The target was an ArsR family transcriptional regulator from Burkholderiales, or possibly one domain of it. Its binding site lay across several helices, where a patch of leucines and alanines was bordered by a tryptophan, an aspartate and several basic side chains.

Target sequence: MQSSNLTRALLGTLADAYPCAMNVKALAGEVRCEPEALRKHLWLLHDLGAVCAQAEGGNFESASITDAGLALVRRHGGVAEHRSPRAMPH

The starting design was a 94-residue minibinder with three helices: SKIKKMIKKIIKIIIKLRKKLHKHKDIYKEEIKKAKSEEEIEKIEDEYSEDIVDIMEEILDYLEILFSLIDILERRNGGGSGEELIEIVIEKMN

A model of the two together, with the target as the first chain:
Amino acid sequence: MQSSNLTRALLGTLADAYPCAMNVKALAGEVRCEPEALRKHLWLLHDLGAVCAQAEGGNFESASITDAGLALVRRHGGVAEHRSPRAMPH
Amino acid sequence: SKIKKMIKKIIKIIIKLRKKLHKHKDIYKEEIKKAKSEEEIEKIEDEYSEDIVDIMEEILDYLEILFSLIDILERRNGGGSGEELIEIVIEKMN
């Protein structure tokens, strides 16, 4: 699997789960990635504000997409499968 | 190598964009504190939201390029060396 697609796959997967958080183990299975590599990508996305990642014992164990991250996904061709009426302007 | 030089340049760009993002967050917080009406708050939030998403998009575009270059390095060297550069990005952001 190419690492270049992982960031987009993570954002899309979390957008599909919005507003719920996903466990890192479940997320790693979904994108077919080692959990350690996944945590590095989550750290970057969390620092940018695109995801909200929750840590236990110094490691991220779950994450959810933020409203800003969701807007980013929707801007670039990904339409979340369960679109909120609130996602569209009035 | 040429690829390693490109990776280092992209990491510097991402770090600059991250600093720009944090500056916008600080400006937003100060402007919200000064806002005196719901109309002012909505305007500030709309401008902030658009700016932040623009910067995030740029960072993600560079991250995709960065990880593509790291994949190339891992294939050329038999794996391993590209992971050290990812750690450098995380380290500089801490």

All structures and binding changes described here were computed, not measured. Each trial was compared with the reference, meaning the best design up to that point.

## Trial 1: Four conservative swaps

The first substitutions were I59L, E64D, S68T and I90L. Binder I59 rested on target L48, E64 paired with target R8, S68 grazed target S4, and I90 lay against target K40 and W43.

Together they weakened predicted binding and were dropped. All four positions kept their partners, and L90 also reached target L44. Binder V53 lost target L72, but other contacts appeared, leaving no clear explanation.

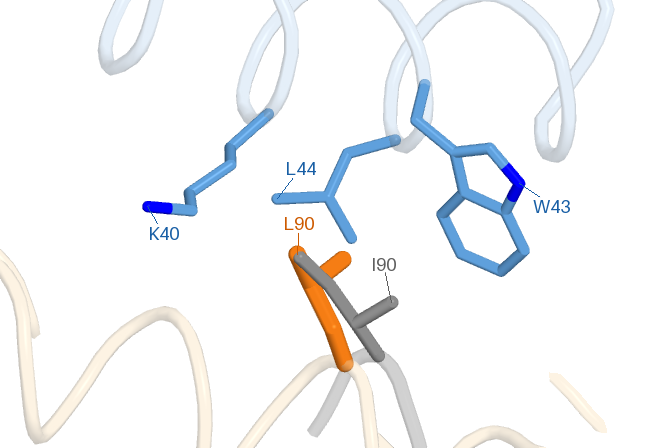
I90L beside target K40, W43 and L44, with the old side chain gray, the new one orange and target residues blue. Here and below, any dashes link polar atoms that lie close in one sampled model; the text goes by what most predictions agree on, which may be fewer bonds.

## Trial 2: Tyrosines on the second helix

Next came M56A, E57Y and L63Y. M56 covered target G49 and A68, while L63 brushed target L44. E57 touched target L72, formed a salt bridge with target R75 and hydrogen-bonded to target H76.

This variant was predicted to be strongly affinity-lowering and was discarded. It could not be placed reliably on the target. Losing an acid beside an arginine while adding two bulky rings may have spoiled the fit.

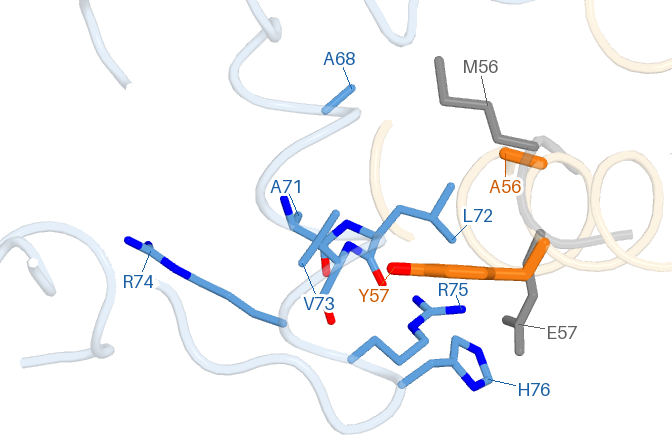
E57Y and M56A laid onto the earlier pose, with target A68 and A71 through H76.

## Trial 3: Rearranging charges

This trial combined D54E, E64N, M93K and N94D. D54 and E64 formed salt bridges with target R75 and R8, respectively. M93 lay on target W43 and L44, and N94 skimmed that tryptophan.

The sequence containing them was predicted to bind far more loosely and was set aside. No dependable binding arrangement emerged, though a charged lysine may have been a poor replacement for methionine on that hydrophobic surface.

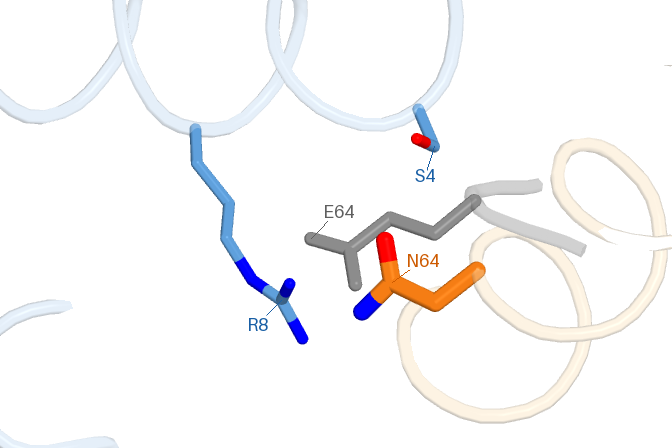
E64N near target S4 and R8.

## Trial 4: Branching, shortening and a ring

The substitutions were M56I, E57D, S81A and I86F. M56 sat on target G49 and A68, and E57 engaged target L72, R75 and H76. S81 had no lasting contact, and I86 only grazed target K40.

Basically, the set pushed predicted binding upward, and all four entered the reference. I56 settled against target L48 and L72. D57 kept the glutamate's partners and added a salt bridge to target R8, while F86 lay against target K40 and H41. Better hydrophobic packing and an acid shared by two arginines could both have helped, but their effects were not separated.

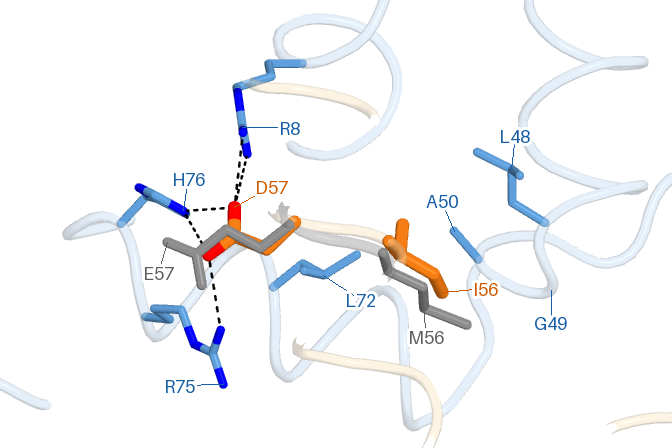
E57D and M56I among target R8, L48, L72, R75 and H76.

## Trial 5: A charge reversal

E64K was tried alone. Binder E64 touched target S4 and formed a salt bridge with target R8.

It would seem that E64K left predicted affinity about where it was, so the reference stayed. Lysine kept the serine contact and lost the bridge, suggesting that this charge pair contributed little. Exposed salt bridges often gain little over the same groups interacting with water.

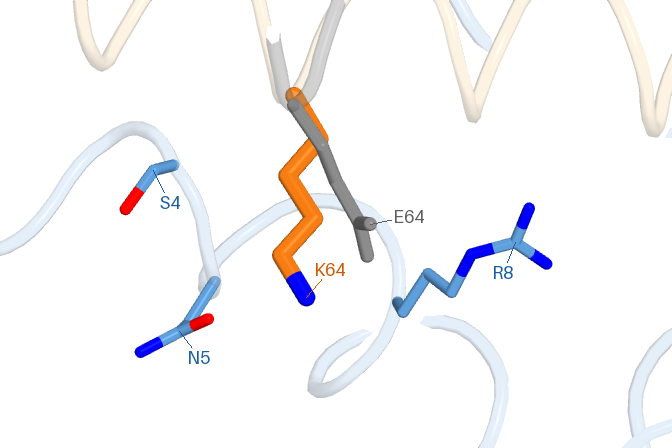
E64K beside target S4, N5 and R8.

## Trial 6: From acid to amide

D54N neutralized a binder aspartate that paired with target R75.

The binder carrying D54N roughly matched the reference in predicted binding and was not adopted. Asparagine hydrogen-bonded to the same arginine, so a neutral polar contact apparently sufficed.

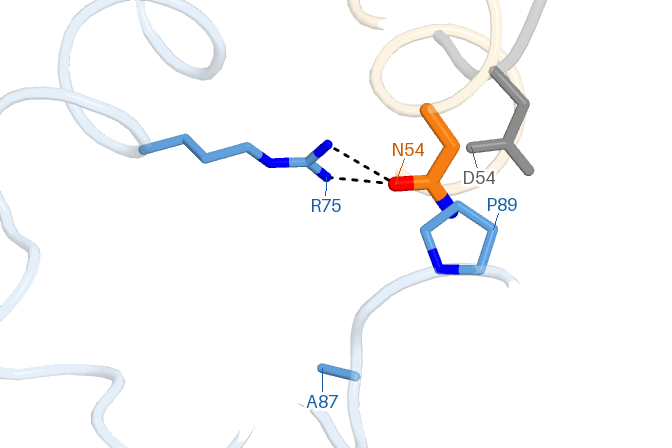
D54N with target R75, A87 and P89.

## Trial 7: Three charged positions

R18F, D61K and E64R each replaced a salt-bridging residue. R18 paired with target D47, while D61 and E64 both paired with target R8.

These substitutions greatly weakened predicted binding and were rejected. F18 found target L48, but K61 had no stable partner, and R64 put positive charge near target R8. That arginine also lost its contacts with binder D57 and L60. Since a lone charge reversal at 64 had been tolerated, stripping away all of the arginine's acidic partners was a likelier cause.

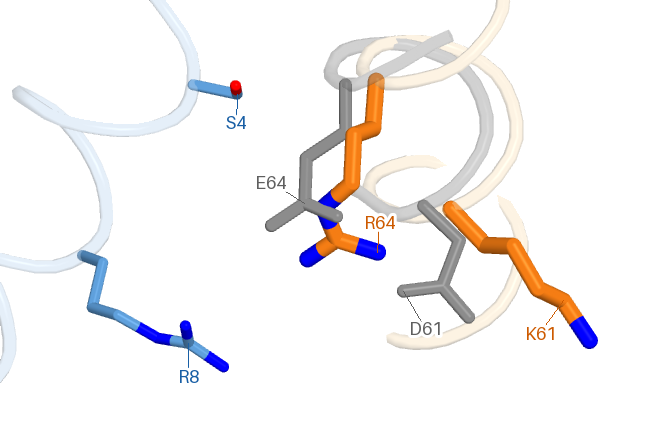
E64R and D61K near target S4 and R8.

## Trial 8: Along the second helix

Here the changes were D57S, L63G, E64I and F67Y. D57 linked target R8, L72, R75 and H76, and L63 rested on target L44. E64 met target S4 and R8, and F67 touched target S3 and S4.

The variant was classed as sharply affinity-lowering in the prediction and went no further. Its placement was too uncertain to assign contacts. Serine could not replace the aspartate's salt bridges, and glycine may have loosened the helix.

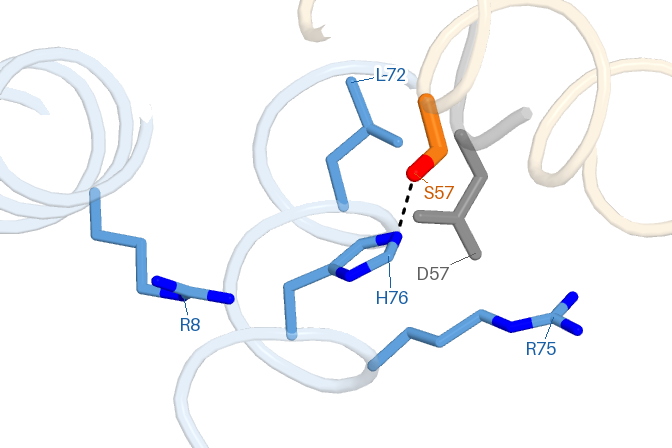
D57S with target R8, L72, R75 and H76.

## Trial 9: A serine and the tail

This trial introduced L63S, V89L and N94Q. L63 leaned on target L44 and N94 on target W43, while V89 had no regular partner.

The resulting sequence was predicted to bind more tightly and became the reference. S63 only brushed target T7 and L44, and neither L89 nor Q94 held a contact. However, the binder shifted, bringing V53 against target R75, L60 against target L45 and E64 against target N5, while giving up some packing on target A68 and S3. The gain may have come from this reseating.

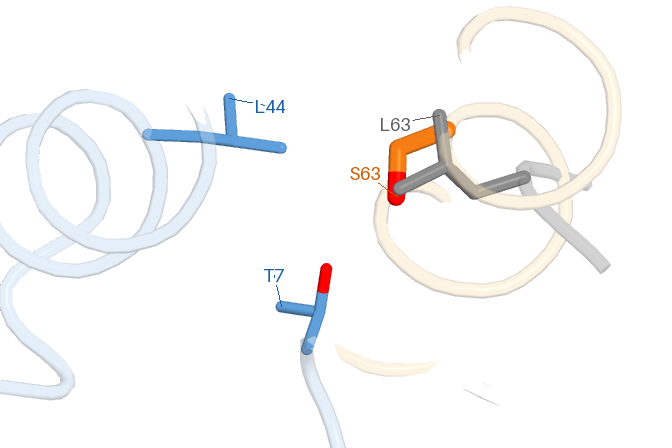
L63S beside target T7 and L44.

## Trial 10: Trading leucine and phenylalanine

L21F, D54E and F67L came together. L21 grazed target L48, D54 paired with target R75, and F67 now nestled against target K40, H41 and L44.

The trio pushed predicted binding steeply downward and was dropped. F21 pressed on target L48 and L67 kept the ring's partners, but E54 lost its salt bridge and binder D57 lost target L72. Leucine may have filled the space at 67 less well, or the longer acid may have unsettled its neighborhood.

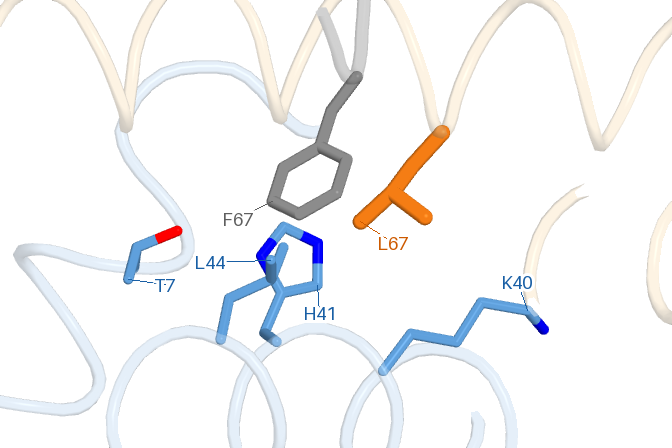
F67L among target T7, K40, H41 and L44.

## Trial 11: Redistributing acids

The substitutions were D54M, D57E, E64D and F67E. D54 paired with target R75, and D57 engaged target R8, L72 and H76. E64 hydrogen-bonded to target N5, and F67 covered target K40, H41 and L44.

These appeared to leave predicted affinity lower, and the reference stood. The binder sat differently: M54 had no stable contact, E57 met target S3, S4 and T7, and both D64 and E67 paired with target K40. The new charge pairs probably could not compensate for the lost arrangement.

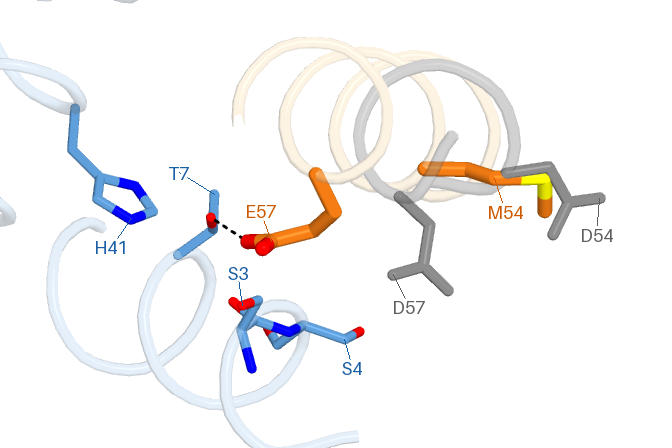
D57E and D54M, with the old binder laid onto the new pose, near target S3, S4, T7 and H41.

## Trial 12: From serine to asparagine

S49N changed a second-helix residue that had no consistent contact with the target.

The binder carrying it performed about as well as the reference in predicted binding and was not kept. N49 just reached target D67 and A68, probably too lightly to matter.

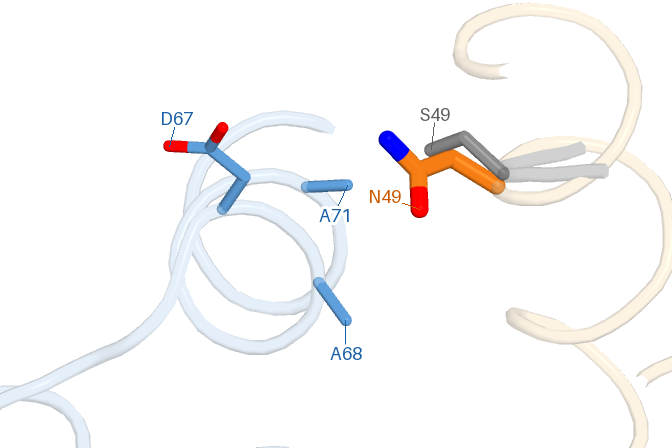
S49N near target D67, A68 and A71.

## Trial 13: Less hydrophobic side chains

Next were L21A, I90V and M93Q. L21 lightly touched target L48, while I90 and M93 both rested on target W43.

These substitutions weakened modelled binding and were discarded. A21 lost its contact, and binder L60 left target L45. V90 and Q93 still met the tryptophan, but a smaller side chain and a more polar one may have covered its broad ring less effectively.

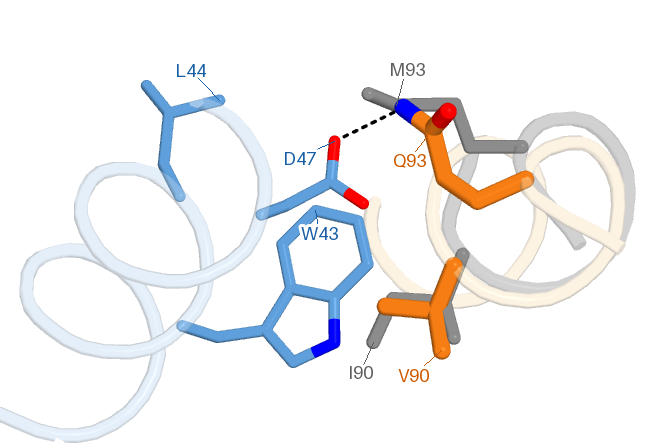
M93Q and I90V with target W43, L44 and D47.

## Trial 14: From tyrosine to alanine

Y48A removed a ring from the binder's second helix that had no persistent target contact.

This variant was predicted to be affinity-enhancing and became the reference. A48 had no steady partner either, though binder E64 moved from target N5 back to target S4 and R8. That bridge had seemed dispensable earlier, so the contacts did not really explain the gain.

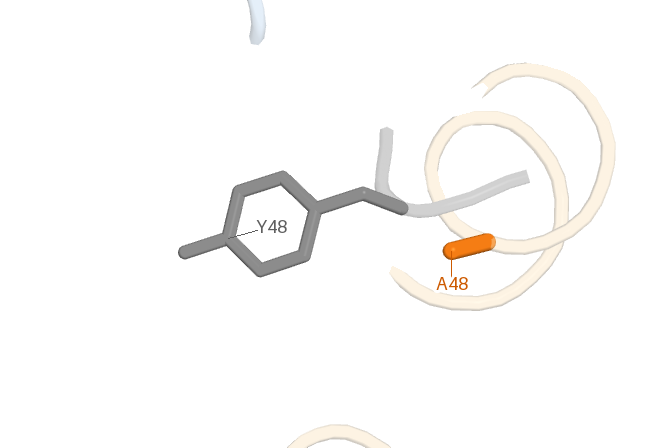
Y48A, with no target residue close enough to be drawn.

## Trial 15: Lysines out and in

This set comprised K9A, L21D, S63K and F67I. K9 had no stable target contact, L21 skimmed target L48, and S63 brushed target T7 and L44. F67 lay against target K40, H41 and L44.

The sequence containing them was predicted to bind far more loosely and was rejected. No trustworthy complex emerged. Placing charges beside target leucines and removing the aromatic ring were both plausible causes.

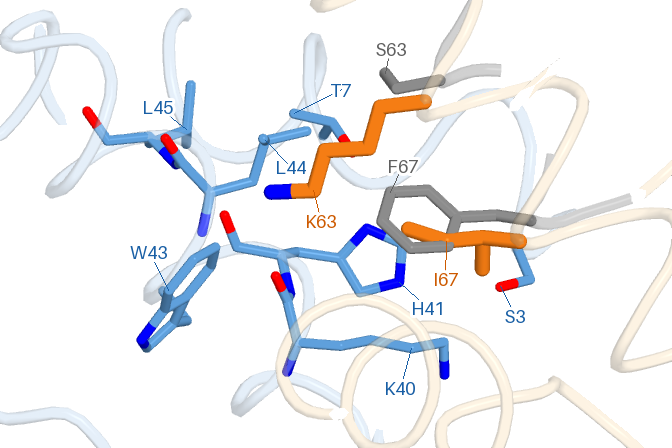
F67I and S63K laid onto the earlier pose, near target S3, T7, K40, H41 and L44.

## Trial 16: Histidine, lysines and glycine

The substitutions were R18H, E50K, E64K and S68G. R18 paired with target D47, and E50 grazed target R75. E64 contacted target S4 and R8, and S68 brushed that serine.

Together they pushed predicted binding upward, and all were kept. H18 hydrogen-bonded to target D47, K64 retained only the serine contact, and K50 and G68 remained marginal. Elsewhere, binder L60 gained target L48, and E83 formed a salt bridge with target R39. These indirect gains may have helped. E64K alone had been neutral in an earlier reference, and no single substitution could be credited.

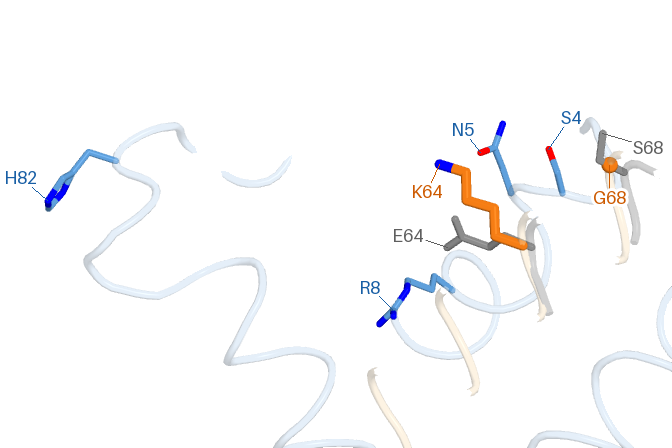
E64K and S68G near target S4, N5, R8 and H82.

## The resulting design

The design from trial 16 was the best overall, with far stronger predicted binding than the start. It carried the substitutions from trials 4, 9, 14 and 16.

Final sequence: SKIKKMIKKIIKIIIKLHKKLHKHKDIYKEEIKKAKSEEEIEKIEDEASKDIVDIIDEILDYSKILFGLIDILERRNGGGAGEELFEILIEKMQ

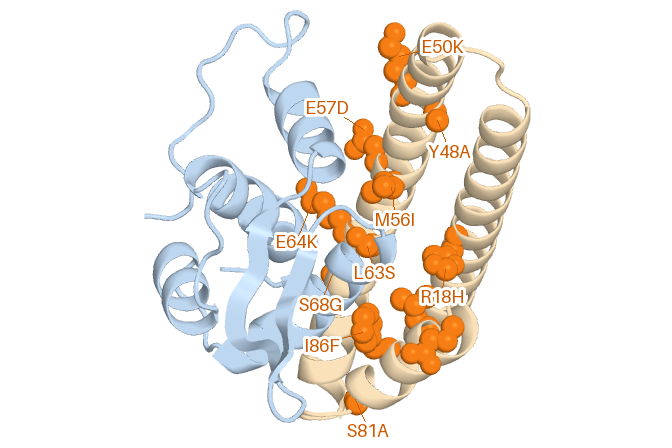
The final complex, with the target pale blue, the binder pale orange and side chains that differ from the start as orange spheres.

## What this target wants

The predictions favored a hydrophobic stripe on the binder's second helix, with V53, I56, I59 and L60 covering the patch around target L45, L48 and L72. Aromatic F67 fitted against target K40, H41 and L44, with F86 also meeting that lysine. Sizeable nonpolar residues at 90 and 93 covered target W43.

Around this core, they favored acids facing the target's basic residues: D57 between target R8 and R75, D61 beside target R8, and E83 and E87 near target R39 and K40. Short polar residues suited binder position 54, a hydrogen-bond donor at 18 suited target D47, and position 64 tolerated either charge.

The changes to avoid were inferred from combined substitutions, so each remains tentative. The predictions disfavored removing the acids at 57 and 61, replacing F67, thinning the hydrophobic cover on target W43, and placing charges against the target's leucines.